# A nanobody against an ACT domain-containing protein

The starting design is a 113-residue nanobody that sets all three CDR loops against the strands and neighbouring loops of an ACT domain-containing protein from Eubacteriales. Nothing here is measured: structures and outcomes alike are computed predictions.

Target: MAIKQLSIFVENKEGKLVTITDSIANAGIDIRALSVADTQDFGIFRLIVTDPEKAKEALESSGCFVSITQVVGVSIPDEPGSLAKIVNILARYNINIEYMYAFITVSGKEASVVLRVADNEAAEKILTENGVKLLEESDIVKF

Starting nanobody: EVQLVESGGGVVQPGGSLRLSCVASRIGYRLYLVAWYRQTPGNQRDWLATILFNGSTTYADSVKGRFTVSRDNAKNTVYLQMNSLRPEDTALYYCRDEENSYWGQGTLVTVSS

Modelled complex:
């Protein structure tokens, strides 16, 4: 099952990371993963958080434009080649990865990664059939 | 699984105008950050303009003053108004959802005498 990512759209990135992280912290919400993407003078902050709906409300109250994007989360062994294996599985089945980023914290001997793909169900099925552990929302809370 | 759909391309004389439209294929899919690109044969896609959900815009220098990007959020539609068209504006025009990297199939604009 796909997990929820916050996608936060900003006109100017200056000072916005501080505002975003403060707003989430003040709402009592933990950030598990974060990525920043630039598109010509606009920015997209991508976050995995413990309570995405509450975080969205807090950020919107602060004037942010926020959507919830469904992404695939995977847990992989923290070993050489583990990420390459995931990428190769998806490539073999012609699943393009639009972007990916790592979780901030590592849980035990495993690393967690966010994958954005066009068809989450297809990717999840293929990854599961190839023995890859998928993250669920309950996993995000427990980090 | 979302595709963007461009429309409004066609043939126009130099100095003419065209208005392109961009919509998402899935009803209810909100377009927050959309950009327009164009591509001539053998070249990479060139960025032209970007618009945020609140109406804020930015433009490439090559089209500033001639092209205007706008949106109608009630229709979930993004427009590119192209004025004072020149033969070098002849290209395949694409819109792109910048969050998720969804592209359209493109709409052809030809500017010729």
């Amino acid at each position: 099952m796909a997990i929820k990512q916050l996608s936060i759209f900003v006109e100017n990135k200056e000072g916005k990371l501080v505002t975003i992280t403060d707003s989430i912290a003040n709402a009592g919400i933990d950030i598990r993963a974060l990525s920043v993407a630039d598109t010509q003078d606009f920015g997209i902050f991508r976050l995995i958080v413990t309570d995405p709906e509450k975080a969205k409300e807090a950020l919107e109250s602060s004037g942010c434009f926020v959507s919830i994007t469904q992404v695939v989360g995977v847990s992989i062994p923290d070993e050489p080649g583990s990420l390459a294996k995931i990428v190769n599985i998806l490539a073999r089945y012609n699943i393009n990865i639009e972007y990916m980023y790592a979780f901030i914290t590592v849980s035990g001997k495993e690393a967690s990664v966010v994958l954005r793909v066009a068809d989450n169900e297809a990717a999840e099925k293929i990854l599961t059939e190839n023995g890859v552990k998928l993250l669920e929302e309950s996993d995000i809370v427990k980090f | 699984e979302v595709q963007l759909v461009e429309s409004g391309g066609g043939v126009v004389q130099p100095g003419g105008s065209l208005r392109l439209s961009c919509v998402a294929s899935r009803i209810g899919y909100r377009l927050y950050l959309v950009a327009w690109y164009r591509q001539t044969p053998g070249n990479q896609r060139d960025w032209l303009a970007t618009i945020l959900f609140n109406g804020s815009t930015t433009y490439a220098d090559s089209v500033k003053g001639r092209f205007t990007v706008s949106r109608d959020n009630a229709k979930n539609t993004v427009y590119l108004q192209m004025n004072s068209l020149r033969p070098e504006d002849t290209a395949l025009y694409y819109c792109r959802d910048e969050e998720n990297s969804y592209w359209g199939q493109g709409t052809l604009v030809t500017v010729s005498s």

Numbering runs sequentially along each chain, not by an antibody scheme. Binder Tyr32, Leu33, Thr50, Leu52 and Phe53 cover a hydrophobic patch formed by target Phe9, Phe42, Ile44 and Phe65. CDR2 also hydrogen-bonds to target Glu11 and Asp41, and CDR3 to target Arg46 and Arg116, among others. Each round mutates the current lead, initially this design.

## Round 1: T50I and N100Y

What do isoleucine in CDR2 and tyrosine in CDR3 do together?

Prediction: The pair ranks far worse. Thr50 rests on target Phe42 and Asn100 hydrogen-bonds to target Arg116 in the lead, but the variant cannot be placed reliably. Either larger side chain might crowd the interface.

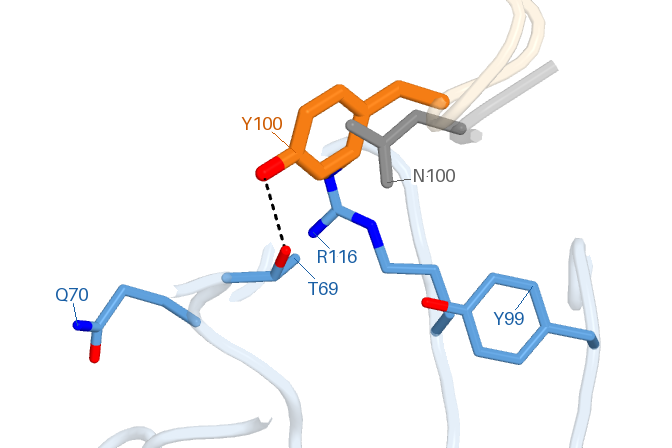
N100Y near target Tyr99 and Arg116, with the old side chain gray, the new one orange and target residues blue. Throughout, dashed lines are the polar contacts of just the one model drawn; a bond that most other predictions lack is treated as absent in the text.

## Round 2: Y32I

How does an aliphatic side chain compare with this CDR1 tyrosine?

Prediction: It scores above the start and becomes the current lead. Ile32 keeps tyrosine's contact with target Phe9 but leaves target Ser67. Binder Arg26 gains a hydrogen bond to the backbone of target Ala118, and binder Trp47 meets target Asp41. A smaller side chain may let the nanobody settle more closely.

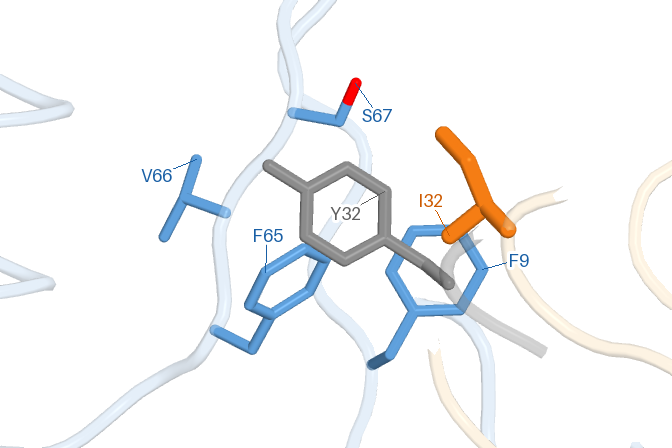
Y32I beside target Phe9, Phe65 and Ser67.

## Round 3: Y29L

Can leucine stand in for another CDR1 tyrosine?

Prediction: The mutation is predicted to be very damaging. Tyr29 only grazes target Arg116, yet with leucine no dependable pose emerges. So faint a contact does not explain the loss.

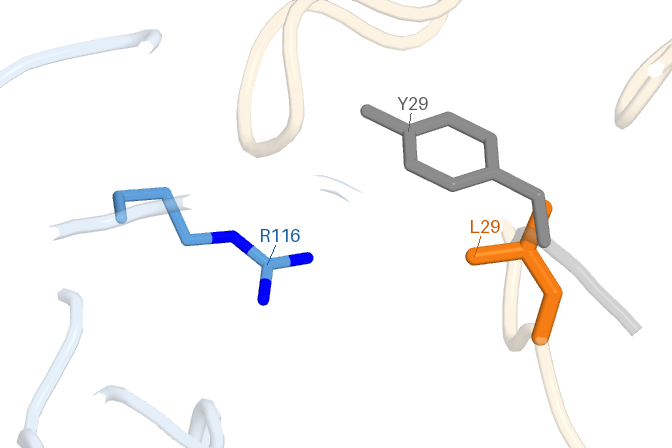
Y29L near target Arg116.

## Round 4: R26S and E99G

What follows from removing a charge from both CDR1 and CDR3?

Prediction: The modelled interaction gets weaker. Ser26 loses arginine's bond to target Ala118. Gly99 keeps the backbone hydrogen bond to target Arg46, which needs no side chain, but gives up packing against target Phe9. The pose shifts, and either mutation could be responsible.

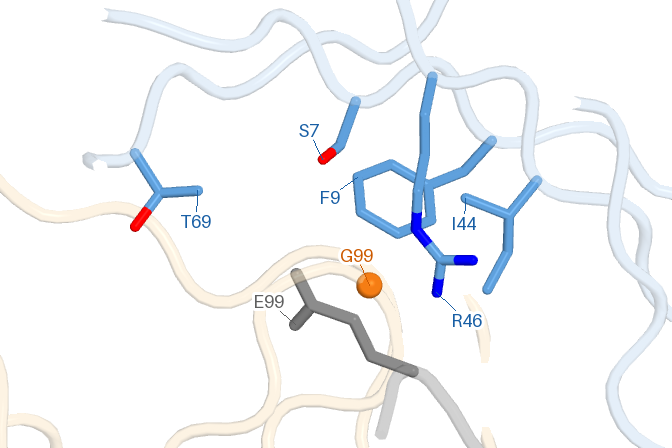
E99G among target Phe9, Ile44 and Arg46.

## Round 5: L33I and N54Y

How do a leucine isomer in CDR1 and a tyrosine in CDR2 fare?

Prediction: They score far below the current lead. There, Leu33 nestles among target Phe9, Phe42 and Ile44, and Asn54 touches target Phe65. The variant's placement is too uncertain to show whether altered branching or added bulk is at fault.

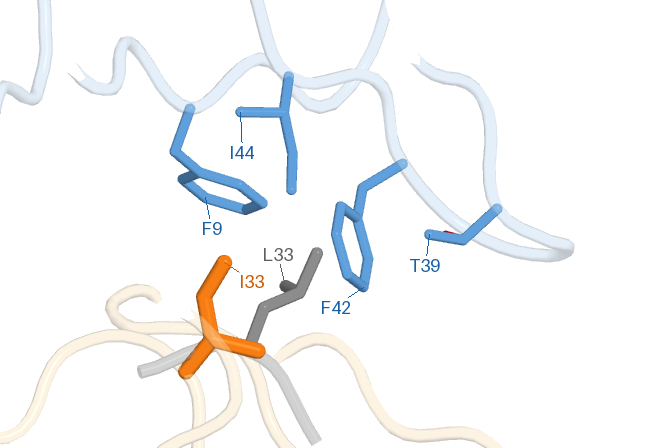
L33I among target Phe9, Phe42 and Ile44.

## Round 6: I32D and N54S

What happens with aspartate in CDR1 and serine in CDR2?

Prediction: Binding is predicted to weaken greatly, and no trustworthy pose remains. The replaced residues lie against target Phe9 and Phe65, respectively. Burying a charge beside Phe9 could be costly, though Ser54 may contribute.

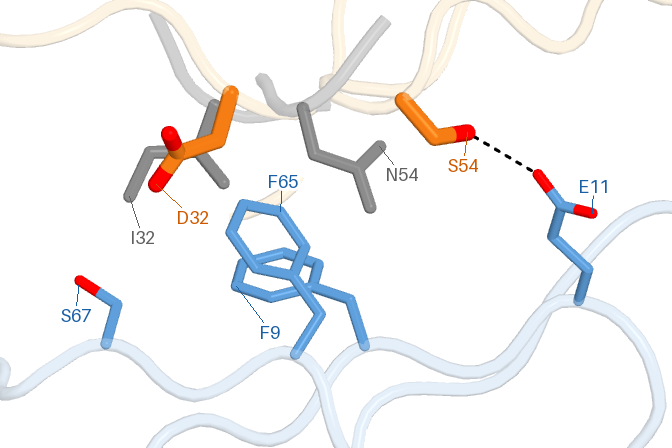
I32D and N54S near target Phe9 and Phe65.

## Round 7: Y29N and N100T

How do small polar replacements in CDR1 and CDR3 perform?

Prediction: The pair ranks better and becomes the current lead. Asn29 makes no lasting contact, while Thr100 packs against target Glu98, which Asn100 only brushes. Binder Glu99 gains a salt bridge to target Arg116 and binder Tyr102 a hydrogen bond to target Asn96, although binder Arg26 releases target Ala118. The mutations may jointly seat CDR3 better.

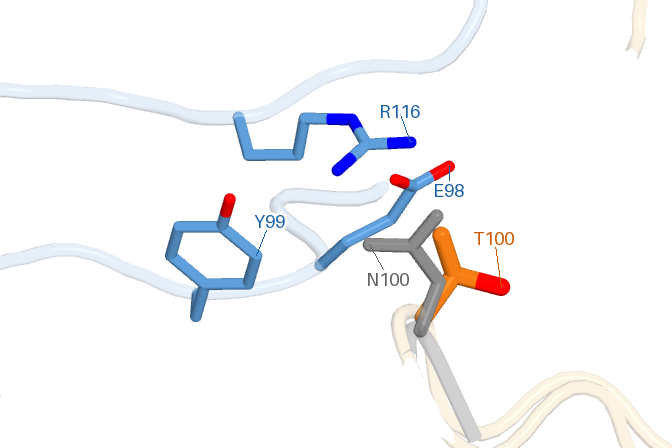
N100T beside target Glu98, Tyr99 and Arg116.

## Round 8: T50S and S56R

What comes of trimming one CDR2 residue and charging another?

Prediction: The pair is predicted to be tolerated, with no real gain, so the lead stays. Ser50 retains threonine's hydrogen bond to target Asp41 but loses its packing on Asp41 and Phe42. Arg56 forms a salt bridge with target Glu11, where serine has no steady contact. These effects may cancel, or both be small.

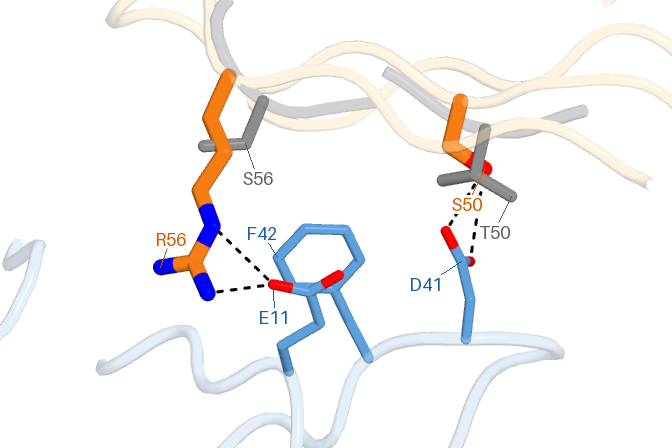
T50S and S56R near target Glu11, Asp41 and Phe42.

## Round 9: F53V

Can valine replace the CDR2 phenylalanine?

Prediction: It ranks far worse. Val53 still touches target Phe65, but the pose moves: binder Trp47 and Thr50 leave target Asp41, while binder Asn54 and Ser56 bond to target Glu11. A short, beta-branched residue may seat this loop less favorably.

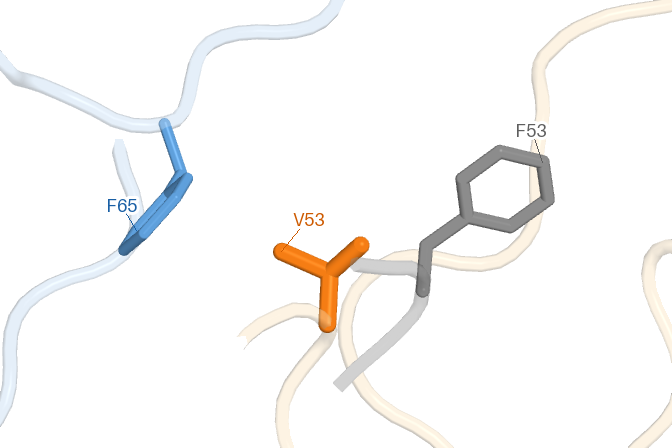
F53V beside target Phe65.

## Round 10: I32N and T50S

What does asparagine in CDR1 do alongside serine in CDR2?

Prediction: The modelled interaction gets stronger, making this the current lead. Asn32 stays against target Phe9 and adds a hydrogen bond to target Ser67, which isoleucine cannot form. Ser50 still bonds to target Asp41. Binder Asn29 now reaches target Thr69, and binder Arg26 pairs with target Glu98, despite approaching the like-charged Arg116. The neutral amide plausibly suits this polar rim, but its effect is not isolated.

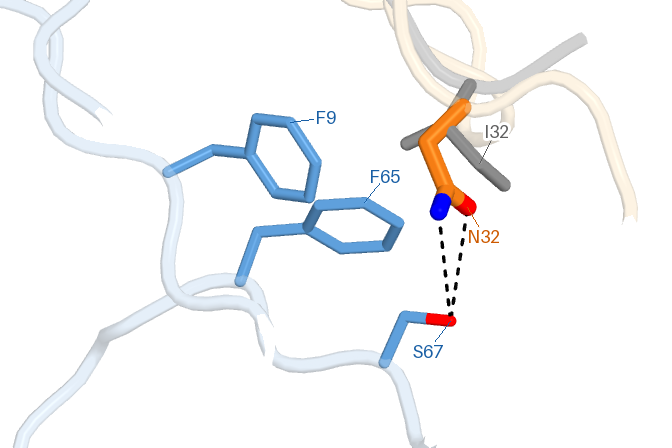
I32N near target Phe9, Phe65 and Ser67.

## Round 11: F53M and S56R

How does CDR2 respond to methionine and arginine?

Prediction: The variant scores level with the current lead, which stays. Met53 packs against target Phe65, which Phe53 now only skims, and Arg56 again pairs with target Glu11. An exposed salt bridge may barely repay the cost of displacing water.

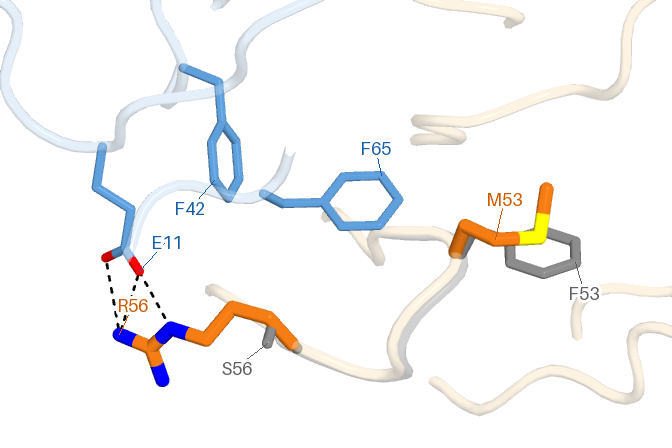
F53M and S56R near target Glu11, Phe42 and Phe65.

## Round 12: G55I

What if the CDR2 glycine gains a side chain?

Prediction: It ranks about the same and is not kept. Neither residue holds a contact with the target. Binder Phe53 gains packing on target Phe9 and Phe65 while binder Asn54 leaves Phe65, an apparently even trade.

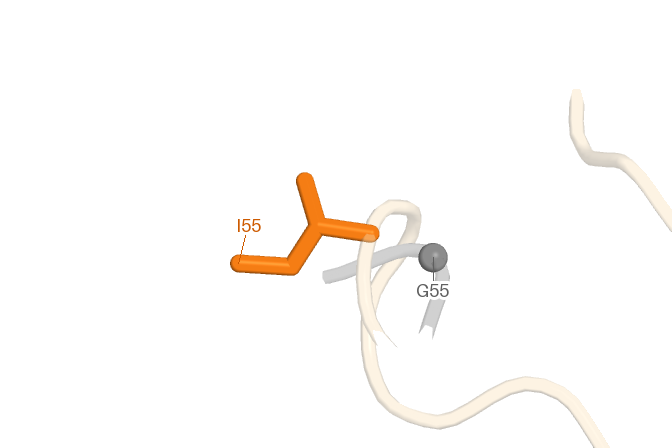
G55I, with no target residue close enough to draw.

## Round 13: N29Y

What does restoring the original tyrosine to CDR1 do?

Prediction: It is predicted to weaken binding sharply. Asn29 lies against target Thr69 and Gln70 and hydrogen-bonds to the Gln70 backbone, whereas Tyr29 merely brushes target Arg116. Binder Arg26 also switches from target Glu98 to Asp119. Together with the leucine result, this suggests a compact polar residue fits best.

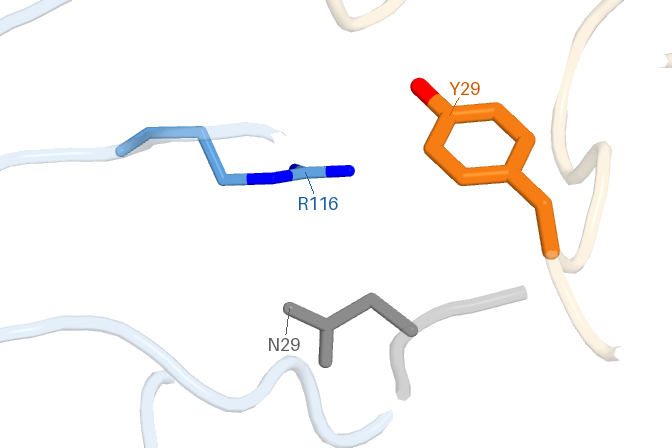
N29Y near target Arg116, with the old binder laid onto the new pose.

## Round 14: S50A and E98Y

How do alanine in CDR2 and tyrosine in CDR3 compare with the lead?

Prediction: They rank far worse, with no credible pose. Alanine lacks the hydroxyl that Ser50 offers target Asp41, and tyrosine puts a ring where binder Glu98 meets target Thr39. A lost bond, crowding or both could be the cause.

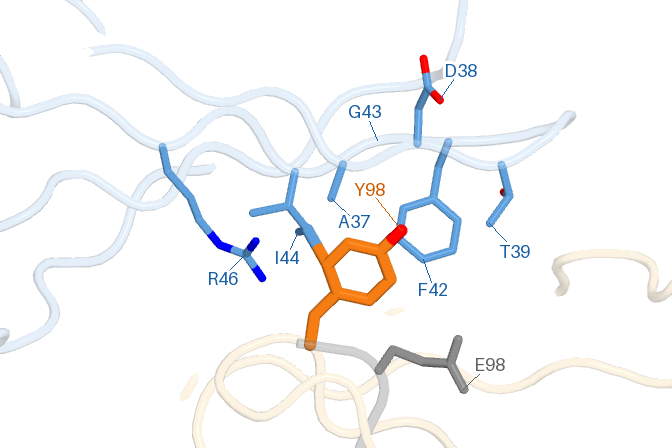
E98Y near target Thr39, Phe42, Ile44 and Arg46.

## Round 15: L33I

What does this CDR1 isomer swap do alone?

Prediction: It scores below the current lead. Like leucine, Ile33 touches target Phe9 and Phe42, so the contacts offer no clear explanation. Branching nearer the backbone may fit the rings less snugly.

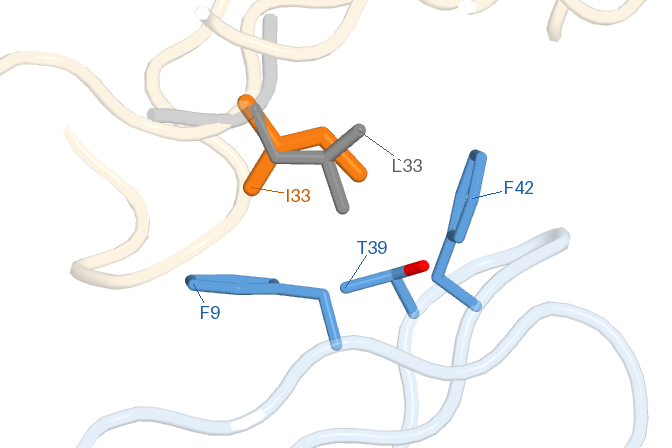
L33I beside target Phe9, Thr39 and Phe42.

## Round 16: N29Y and S50T

What follows when CDR1 and CDR2 each regain an original residue?

Prediction: The modelled interaction gets much weaker. Tyr29 again forfeits target Thr69 and Gln70. In the shifted pose, Thr50 touches target Phe9 instead of bonding to target Asp41. N29Y alone brings a large loss, so threonine's share is unclear.

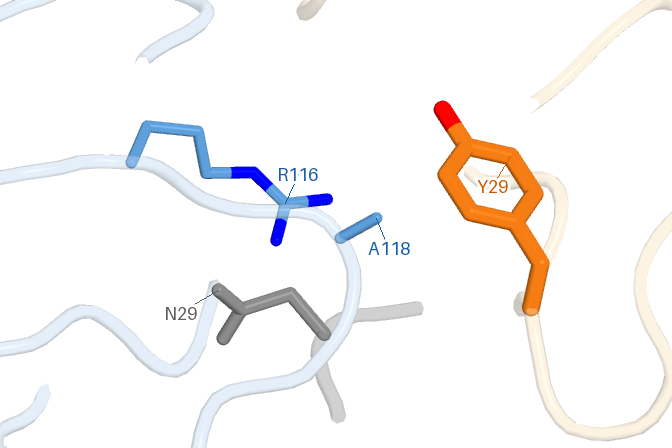
N29Y near target Arg116 and Ala118, with the old binder laid onto the new pose.

## Round 17: I27S and L52H

Can more polar residues replace hydrophobic ones in CDR1 and CDR2?

Prediction: The pair is predicted to be severely damaging and yields no reliable pose. Ile27 hardly reaches target Ala118 and Asp119, whereas Leu52 sits among target Phe9, Phe42 and Phe65. Histidine in that oily pocket is the likelier cause, though it is not tested alone.

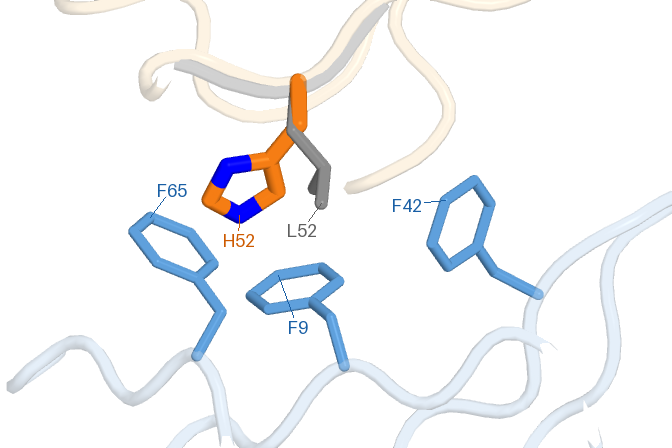
L52H among target Phe9, Phe42 and Phe65, with the variant laid onto the earlier design's pose.

## Round 18: L52F and Y102F

What does phenylalanine do in both CDR2 and CDR3?

Prediction: The variant scores far below the current lead. Phe52 touches the same three target rings as leucine, but binder Ser50 and Thr58 lose their bonds to target Asp41, perhaps displaced by its bulk. Phe102 still rests on target Glu98 but, lacking a hydroxyl, cannot hydrogen-bond to it or to target Asn96. Either change could matter.

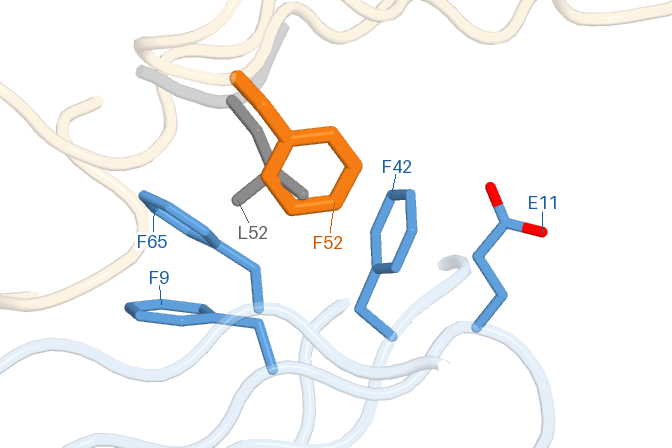
L52F near target Phe9, Glu11, Phe42 and Phe65.

## What this target wants from a binder

The best design comes from round 10. It carries Y29N, Y32N, T50S and N100T, ranks far better than the start and has a confidently predicted interface.

Final nanobody: EVQLVESGGGVVQPGGSLRLSCVASRIGNRLNLVAWYRQTPGNQRDWLASILFNGSTTYADSVKGRFTVSRDNAKNTVYLQMNSLRPEDTALYYCRDEETSYWGQGTLVTVSS

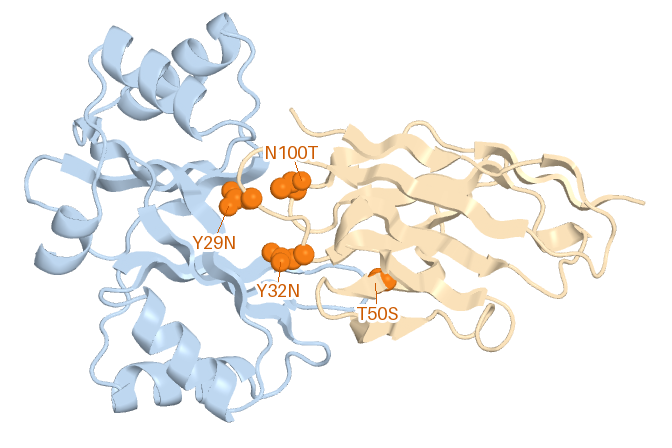
The final complex, with the target pale blue, the binder pale orange and side chains that differ from the start as orange spheres.

The predictions favor a hydrophobic center with a polar rim. Binder Leu33 and Leu52 cover the target's phenylalanine patch. Small, neutral amides suit the edge: binder Asn29 meets target Gln70, and binder Asn32 spans target Phe9 and Ser67. The hydroxyls of binder Ser50 and Thr58 engage target Asp41. Binder Arg26, Thr100 and Tyr102 surround target Glu98, while binder Glu99 holds target Arg46 and Arg116.

Mutations tested alone argue against tyrosine or leucine at binder position 29, isoleucine at 33 and valine at 53. Paired mutations caution, less firmly, against charge at 32, rings at 52, 98 or 100, and removing the hydroxyl at 50 or 102. Added bulk at 55 and a salt bridge from 56 bring no evident predicted gain.